A surface crowded with arginine poses an awkward problem for a binder. Each guanidinium group is positively charged and costly to strip of water, yet it sits on a long stem that can pack against other side chains. The target here, a DNA-binding protein from Actinomycetes, presented such a surface on a largely helical site, and the binder was a nanobody. All structures and binding outcomes below came from computational prediction, and none was measured in an experiment.

Target sequence: MGSLNVGNLGEYLREQRRNAQLTLRQLADAAGVSNPYLSQIERGLRKPSAEILQQLAKALRISAETLYVQAGILDERSREEAEVRSAILSDPSITERQKQILLEIYDSFRRENGSSRTSGTKDDNNGSKPSG

Starting nanobody: QVQLVESGGGLVQSGDSLRLSCTASGRDFGEFSFGWYRQAPGKRRELVADISSDGTTGYADSVKGRFTISRDNTKDTVYLQMNSLKPEDTAVYYCNARHDDEFDDYWGKGTQVTVSS

A model of the two together, with the target as the first chain:
Amino acid sequence: MGSLNVGNLGEYLREQRRNAQLTLRQLADAAGVSNPYLSQIERGLRKPSAEILQQLAKALRISAETLYVQAGILDERSREEAEVRSAILSDPSITERQKQILLEIYDSFRRENGSSRTSGTKDDNNGSKPSG
Amino acid sequence: QVQLVESGGGLVQSGDSLRLSCTASGRDFGEFSFGWYRQAPGKRRELVADISSDGTTGYADSVKGRFTISRDNTKDTVYLQMNSLKPEDTAVYYCNARHDDEFDDYWGKGTQVTVSS
């Protein structure tokens, strides 16, 4: 039975840290965590919170969403979905009404296609959250 | 520059116990975290257990409750007590050391553990 575990995240973090030429102590200091805590994360024996992942991503100058995917907090389809919604919302060539219609159609097709695949994951907040 | 030497491996039967030792030489044993990894033929090396410099331990799910990692800073030695051994525990066991201020790990040469059914 295959499942994502913290081991994939830990190996990813270690590689990103080494690519950034940071020692474990330097990254731990920058992220505001103890050295033993970060070491356990990198070896795959400890799962950090989303808040800690954000601090690590900032210190490493990488996307927090990428770390969320590696940690199993955010699936890759949800990340891809957010990119589509952002592109629609940020398009200056169409009206707010037209953006809403596009999002409703997109959501409808996603639910139609997703319901044959995963049950029980239907309630997002309709994309009604403010966009910047 | 740290050298790690594993010992204590051997051939045992299912249900037996073994204790592995990893003796470090060089410098600053108390500042290192240590890990035991294992690699079975044709498989990727996997973490078994880890002990940080402050003594905090962690274990892979496959060995939790059966294996115990410990360290003795006066002897510069890390131990892996392996109880209730199973044939799937058969592997070469490697000691690993990491220092918070270094990029690269140190590895031992490994010790063979073979568990017959």
């Amino acid at each position: 039975m295959g499942s994502l575990n913290v081991g994939n995240l830990g190996e990813y973090l270690r590689e990103q840290r080494r690519n950034a030429q940071l020692t474990l102590r330097q990254l731990a200091d920058a992220a505001g965590v103890s050295n033993p805590y970060l070491s356990q994360i990198e070896r795959g024996l400890r799962k950090p919170s989303a808040e800690i992942l954000q601090q690590l991503a900032k210190a490493l100058r990488i996307s927090a969403e990428t770390l969320y995917v590696q940690a199993g907090i955010l699936d890759e389809r949800s990340r891809e979905e957010a990119e589509v919604r952002s592109a629609i919302l940020s398009d200056p060539s169409i009206t707010e009404r037209q953006k809403q219609i596009l999002l409703e159609i997109y959501d409808s097709f996603r639910r139609e296609n997703g319901s044959s695949r995963t049950s029980g994951t239907k309630d997002d907040n309709n994309g009604s959250k403010p966009s910047g | 520059q740290v050298q790690l030497v594993e010992s204590g491996g051997g051939l045992v039967q299912s249900g037996d116990s073994l204790r592995l030792s990893c003796t470090a030489s060089g410098r600053d044993f108390g500042e290192f975290s240590f890990g035991w990894y294992r690699q079975a033929p044709g498989k990727r090396r996997e973490l078994v257990a880890d002990i940080s410099s402050d003594g905090t331990t962690g274990y892979a799910d496959s060995v939790k409750g059966r294996f115990t990692i410990s360290r003795d800073n006066t002897k510069d030695t890390v131990y892996l007590q392996m109880n209730s051994l199973k044939p799937e525990d058969t592997a070469v066991y490697y000691c690993n050391a990491r220092h918070d201020d270094e990029f690269d790990d140190y590895w031992g040469k490994g010790t063979q553990v073979t568990v017959s059914s």

Residues were numbered sequentially along each chain, without an antibody numbering scheme. Every mutation was made in the binder, on the best design so far, called the incumbent.

## Design 1: Arg98Phe

Upon Arg98Phe, the complex was predicted to form about as readily as with the starting nanobody. Arg98, in the binder's third complementarity-determining loop (CDR3), had rested against target Arg14 and Arg43 despite their like charge. Phenylalanine removed that repulsion and lay against target Leu24 instead. Elsewhere, binder Thr57 gained a backbone hydrogen bond to target Gln40, while binder Ser33 lost its hydrogen bond to target Arg43. The gains and losses may have cancelled, and the starting nanobody remained the incumbent.

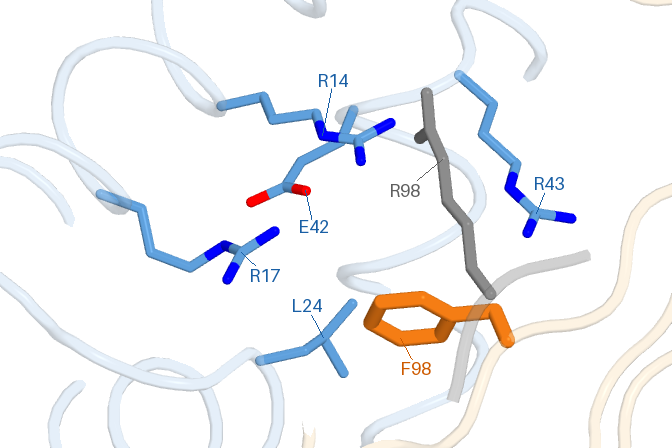
Arg98Phe is shown with the old side chain in gray, the new one in orange, and target Arg14, Arg17, Leu24, Glu42 and Arg43 in blue. Only one of the repeated predictions is pictured each time, with dashes for its possible hydrogen bonds; the text goes by what most predictions agree on, which may be fewer bonds.

## Design 2: Ser33Gly and Asp104Asn

The call for Ser33Gly with Asp104Asn was that predicted binding stayed flat. Glycine removed the CDR1 hydroxyl that had bonded to target Arg43, and the neutral amide in CDR3 gave up a salt bridge with target Arg18. Each new residue only grazed the former partner. Neither interaction appeared essential in this background, although the mutations were not tested separately. Neither was kept.

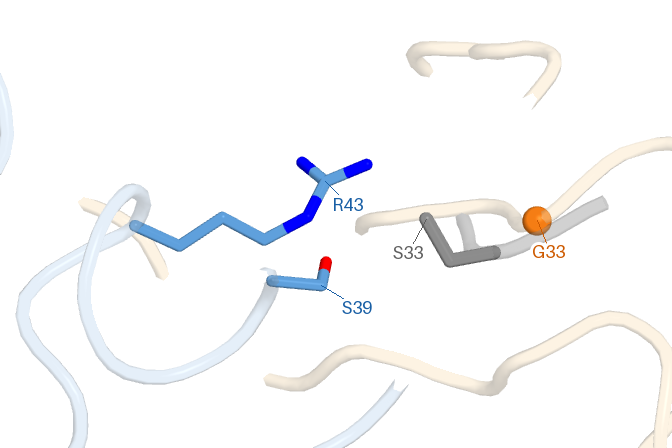
Ser33Gly is shown beside target Ser39 and Arg43.

## Design 3: Ser33Asn

The Ser33Asn variant, set against the incumbent, was modelled as an equivalent binder. Asparagine can form hydrogen bonds, but this longer side chain did not reproduce serine's bond to target Arg43 and made only marginal contact. The result again suggested that the starting nanobody depended little on that bond. Serine stayed.

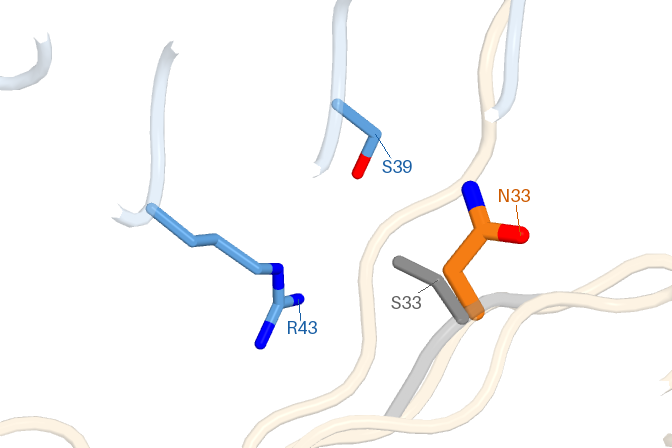
Ser33Asn is shown with target Ser39 and Arg43.

## Design 4: Phe34Gln and Ser52Lys

With Phe34Gln and Ser52Lys, the nanobody ranked far below the incumbent in predicted binding. Binder Phe34 had scarcely met target Arg43, while Ser52 in CDR2 had sat against target Pro36. The variant could not be placed reliably on the target, so its contacts were unknown. Losing an aromatic ring may have loosened the support for CDR1, or a long, positive lysine may have suited this basic site poorly. Both mutations were dropped.

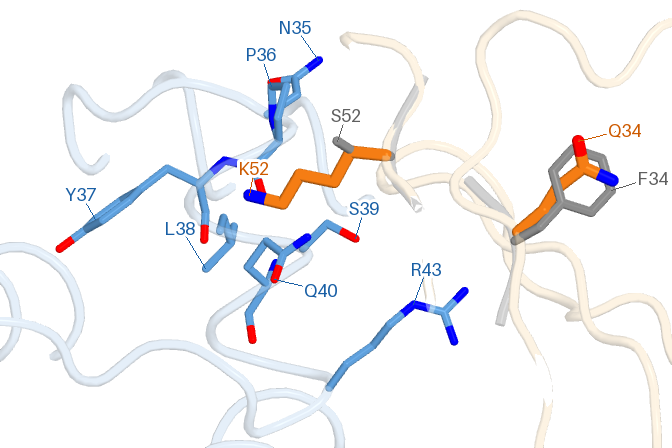
Ser52Lys and Phe34Gln are laid onto the earlier design's pose, with target Asn35, Pro36, Ser39, Gln40 and Arg43 among the residues drawn.

## Design 5: Asp104Gly

Upon Asp104Gly, the complex was predicted to form more readily. The salt bridge to target Arg18 disappeared, and glycine merely brushed target Arg14, so the contacts did not explain the gain. Glycine permits backbone angles that other residues disfavor and may have let CDR3 settle with less strain. That reading would also fit the absence of a gain in the earlier design carrying asparagine here. This variant became the incumbent.

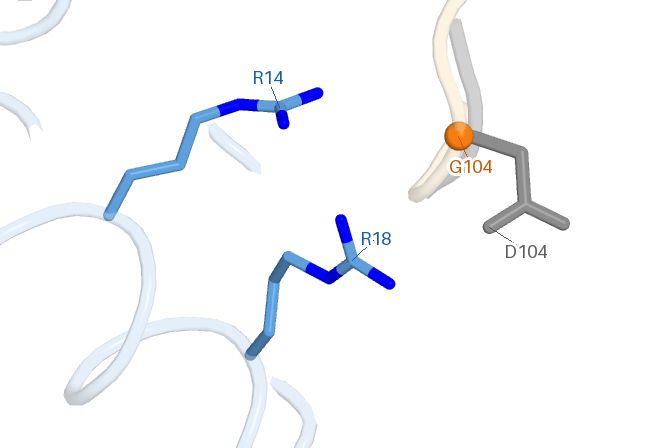
Asp104Gly is shown near target Arg14 and Arg18.

## Design 6: Asp105Trp

For Asp105Trp, the computed call was that binding went sharply down. Binder Asp105 had formed a salt bridge with target Arg14, and the tryptophan variant had no dependable binding geometry. Unlike the neighboring aspartate, this one may have supplied a charge that mattered, though the bulk of the indole could also have been responsible. Asp105 was retained.

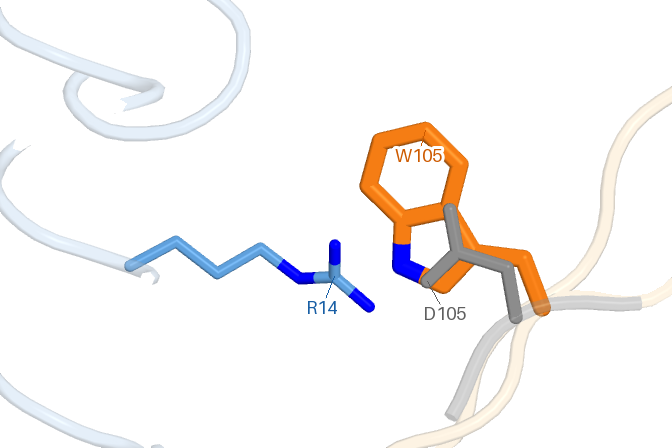
Asp105Trp is shown beside target Arg14.

## Design 7: Arg98Pro

The Arg98Pro variant, set against the incumbent, was predicted to be a far weaker binder. Arginine had lain against target Arg14 and Arg43, whereas no convincing complex emerged with proline. Since phenylalanine had been tolerated here in the starting nanobody, loss of arginine alone seemed an unlikely cause. Proline restricts the backbone and lacks an amide hydrogen, so it more plausibly distorted CDR3. The incumbent stood.

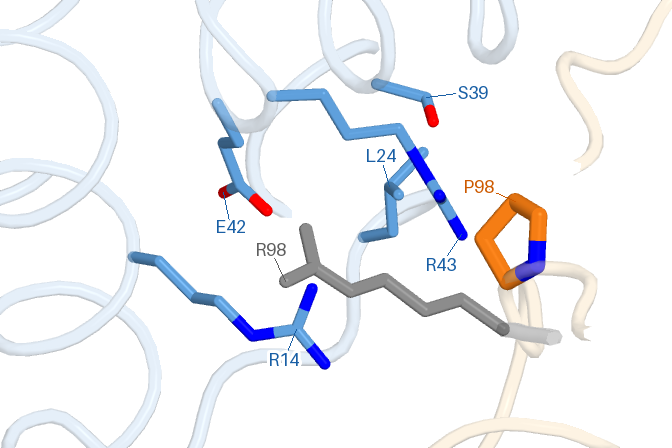
Arg98Pro is shown among target Arg14, Leu24, Ser39, Glu42 and Arg43.

## Design 8: Ala97Pro and Gly104Met

With Ala97Pro and Gly104Met, expected binding fell far below that of the incumbent. Binder Ala97 and Gly104 had made only glancing contact with target Arg43 and Arg14, respectively, and the variant's placement was uncertain. With so little direct contact to lose, a change in loop shape was a reasonable inference. Either adding proline or removing glycine could have caused it, and neither mutation was carried forward.

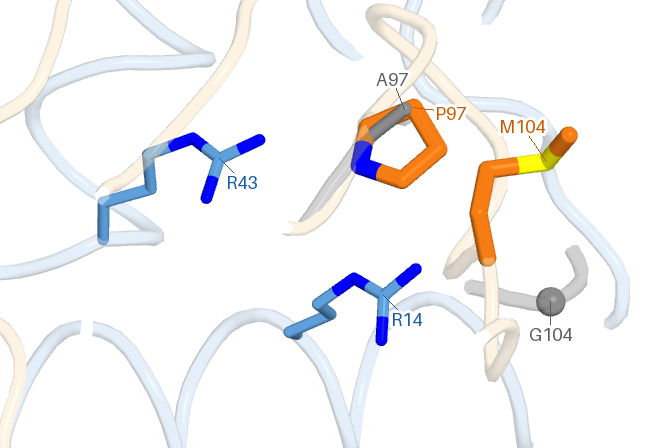
Gly104Met and Ala97Pro are laid onto the earlier design's pose, beside target Arg14 and Arg43.

## Design 9: Gly58Val and Tyr59Met

Upon Gly58Val and Tyr59Met, the complex was predicted to form much less readily. Both CDR2 positions had lain at the fringe of the interface, Gly58 near target Gln40 and Leu45, and Tyr59 near the same leucine. No trustworthy arrangement was found for the variant. A branched valine may have crowded the space that glycine left open, or the tyrosine ring may have supported the nanobody's own structure. The pair was discarded.

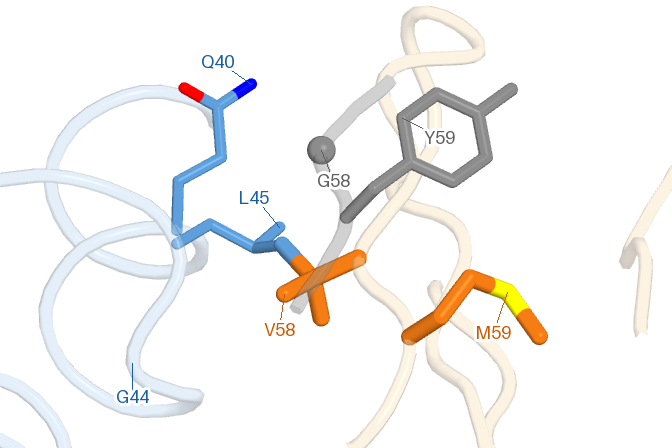
Gly58Val and Tyr59Met are shown with target Gln40, Gly44 and Leu45.

## Design 10: Asn96Thr

The call for Asn96Thr was a steep drop in predicted binding. At the base of CDR3, Asn96 had hydrogen-bonded to target Arg43, which was also engaged by binder Ser33, Tyr37 and Asp50. The variant gave no well-defined complex. Threonine is polar too, but it is shorter and branches close to the backbone, so it probably could not stand in for the amide. Asn96 stayed.

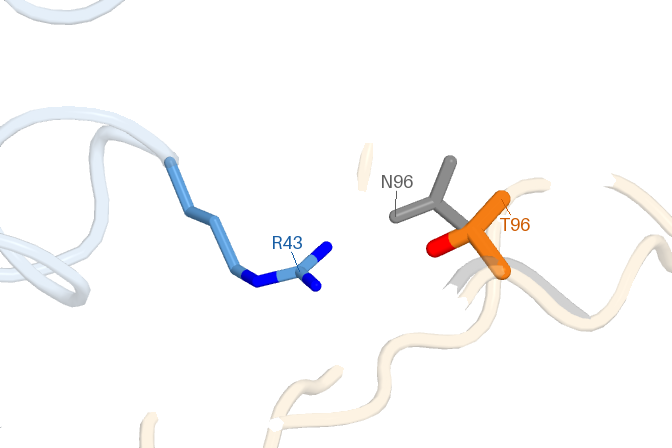
Asn96Thr is laid onto the earlier design's pose, next to target Arg43.

## Design 11: Ser33Asp and Gly35Arg

The variant with Ser33Asp and Gly35Arg was modelled as a much weaker binder than the incumbent. In that incumbent, Ser33 hydrogen-bonded to target Ser39 and Arg43, with a backbone bond to the latter as well, and Gly35 lay just within reach of the same arginine. The variant's position on the target was unresolved. Aspartate might complement a guanidinium, but an arginine replacing glycine could have brought crowding and repulsion to the same spot. Their effects could not be separated, and both were rejected.

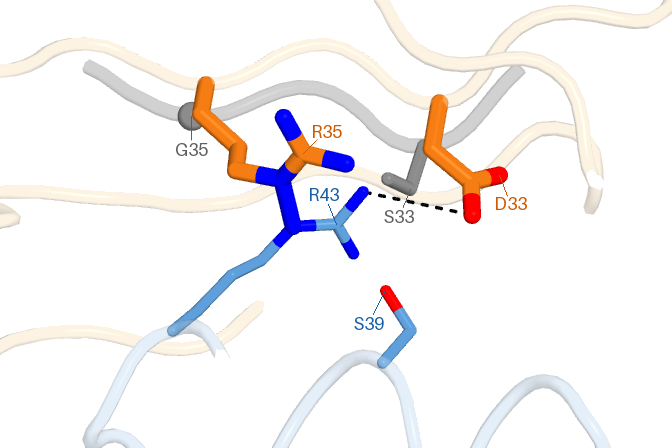
Ser33Asp and Gly35Arg are shown with target Ser39 and Arg43.

## Design 12: Ser33Gly and Ser52Asp

With Ser33Gly and Ser52Asp, the nanobody ranked far beneath the incumbent in computed binding. Gly33 kept no stable contact, forfeiting serine's bonds to target Ser39 and Arg43. Asp52 still leaned on target Pro36, but binder Asp50 lost its hydrogen bond to target Gln40. A new carboxylate between binder Asp50 and Asp54 may have disturbed CDR2 by repulsion. Alternatively, Ser33, now more extensively bonded than at the start, may have become harder to spare. The incumbent was unchanged.

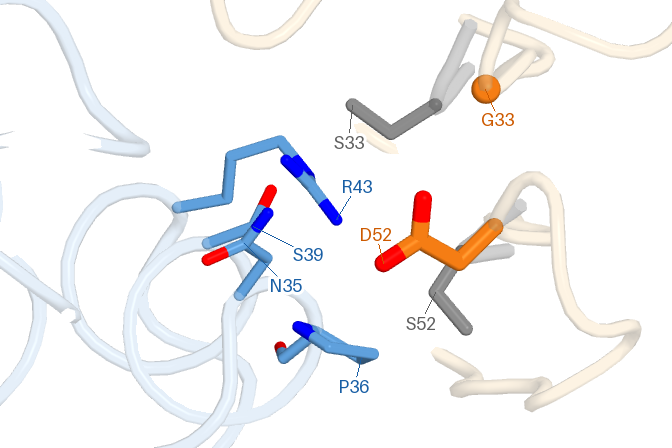
Ser52Asp and Ser33Gly are shown with target Asn35, Pro36, Ser39 and Arg43.

## Design 13: Asn96Arg

Upon Asn96Arg, the complex was expected to form far less readily. The amide that had bonded to target Arg43 gave way to a larger group with the same charge as that partner, and no reliable binding mode remained. Together with the threonine result, this suggested a need for asparagine's particular size and hydrogen-bonding geometry. The mutation was not kept.

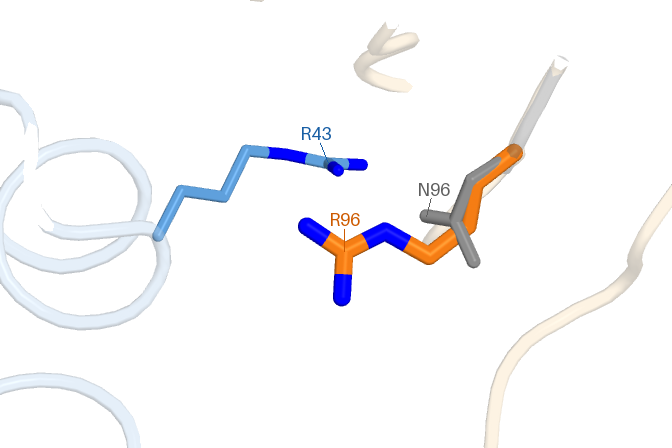
Asn96Arg is laid onto the earlier design's pose, beside target Arg43.

## Design 14: Asp100Val and Phe103Leu

For Asp100Val with Phe103Leu, the call was that predicted binding went up. Val100 in CDR3 lost aspartate's hydrogen bond to target Asn35, but preserved the backbone-to-backbone bonds with target Leu24 and Arg25 and the packing against those residues and Asn35. Leu103 kept the backbone hydrogen bonds to target Arg14 and Arg18. Its side chain met only target Gln21, whereas phenylalanine had also covered target Arg18, Leu22 and Thr23.

No new contact accounted for the gain. Valine may have been cheaper to bury than a carboxylate, or leucine may have fitted more easily, but neither could be credited alone. Both passed into the new incumbent.

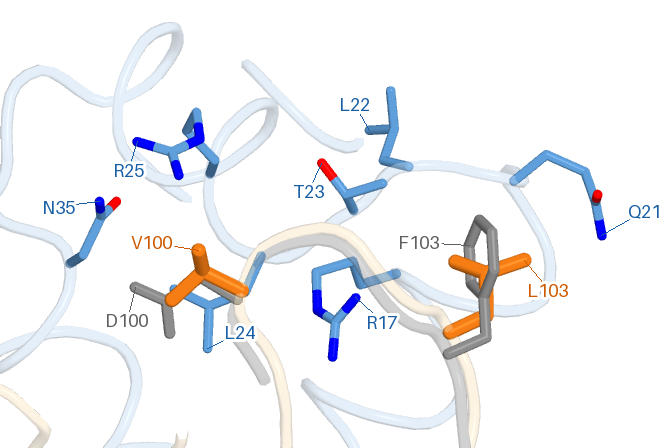
Phe103Leu and Asp100Val are shown with target Arg17, Gln21, Leu22, Thr23, Leu24, Arg25 and Asn35.

## Design 15: Asp105Trp

The Asp105Trp variant, set against the new incumbent, was again predicted to be a far weaker binder. Asp105 had still been paired with target Arg14, and tryptophan once more left the complex undefined. The nearby CDR3 mutations had apparently done nothing to offset the lost charge or added bulk, and aspartate remained.

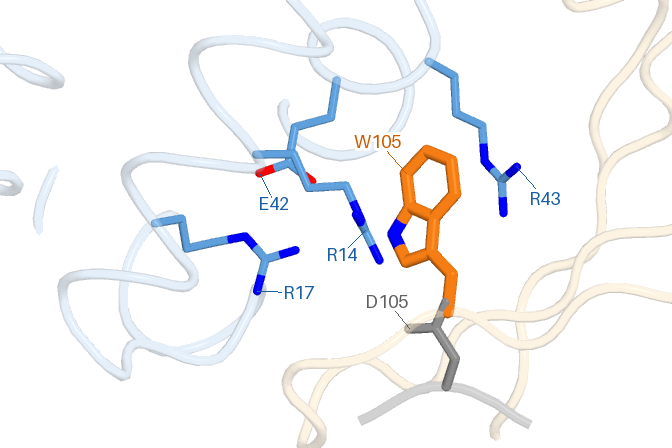
Asp105Trp is shown with target Arg14, Arg17, Glu42 and Arg43.

## What the predictions favored

The best design was Design 14, carrying Asp100Val, Phe103Leu and Asp104Gly. Its predicted binding was far better than that of the starting nanobody, although its interface was modelled with only moderate confidence.

Final nanobody: QVQLVESGGGLVQSGDSLRLSCTASGRDFGEFSFGWYRQAPGKRRELVADISSDGTTGYADSVKGRFTISRDNTKDTVYLQMNSLKPEDTAVYYCNARHVDELGDYWGKGTQVTVSS

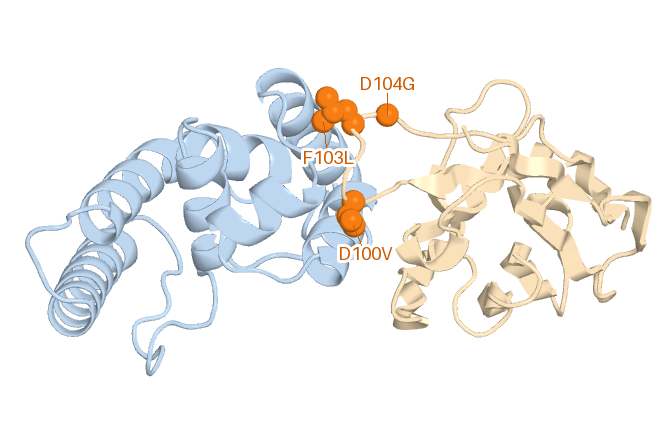
The whole final complex is shown with the target in pale blue, the binder in pale orange, and the side chains that differ from the start as orange spheres.

The predictions favored a closely fitted, mostly polar setting for target Arg43: a carboxylate at binder position 50, asparagine at 96, hydroxyls from Ser33 and Tyr37, and nonpolar support from Leu47, which also met target Leu45. Binder Ser52 and Asp54 lay against target Pro36. In CDR3, Asp101 and Asp105 paired with target Arg25 and Arg14, respectively. The loop fared best with glycine at 104 and with aliphatic residues at 100 and 103 that preserved its backbone hydrogen bonds. Binder positions 37, 47, 50, 54 and 101 were never varied, so their roles rested on modelled contacts alone.

The predictions disfavored proline at 98, tryptophan at 105, and threonine or arginine at 96. Paired mutations cautioned, less specifically, against either charge at 52, proline at 97, larger residues in place of the glycines at 35, 58 and 104, and loss of the aromatic rings at 34 and 59. On this arginine-rich site, well-placed acidic groups and a suitable loop shape appeared to count for more than total negative charge.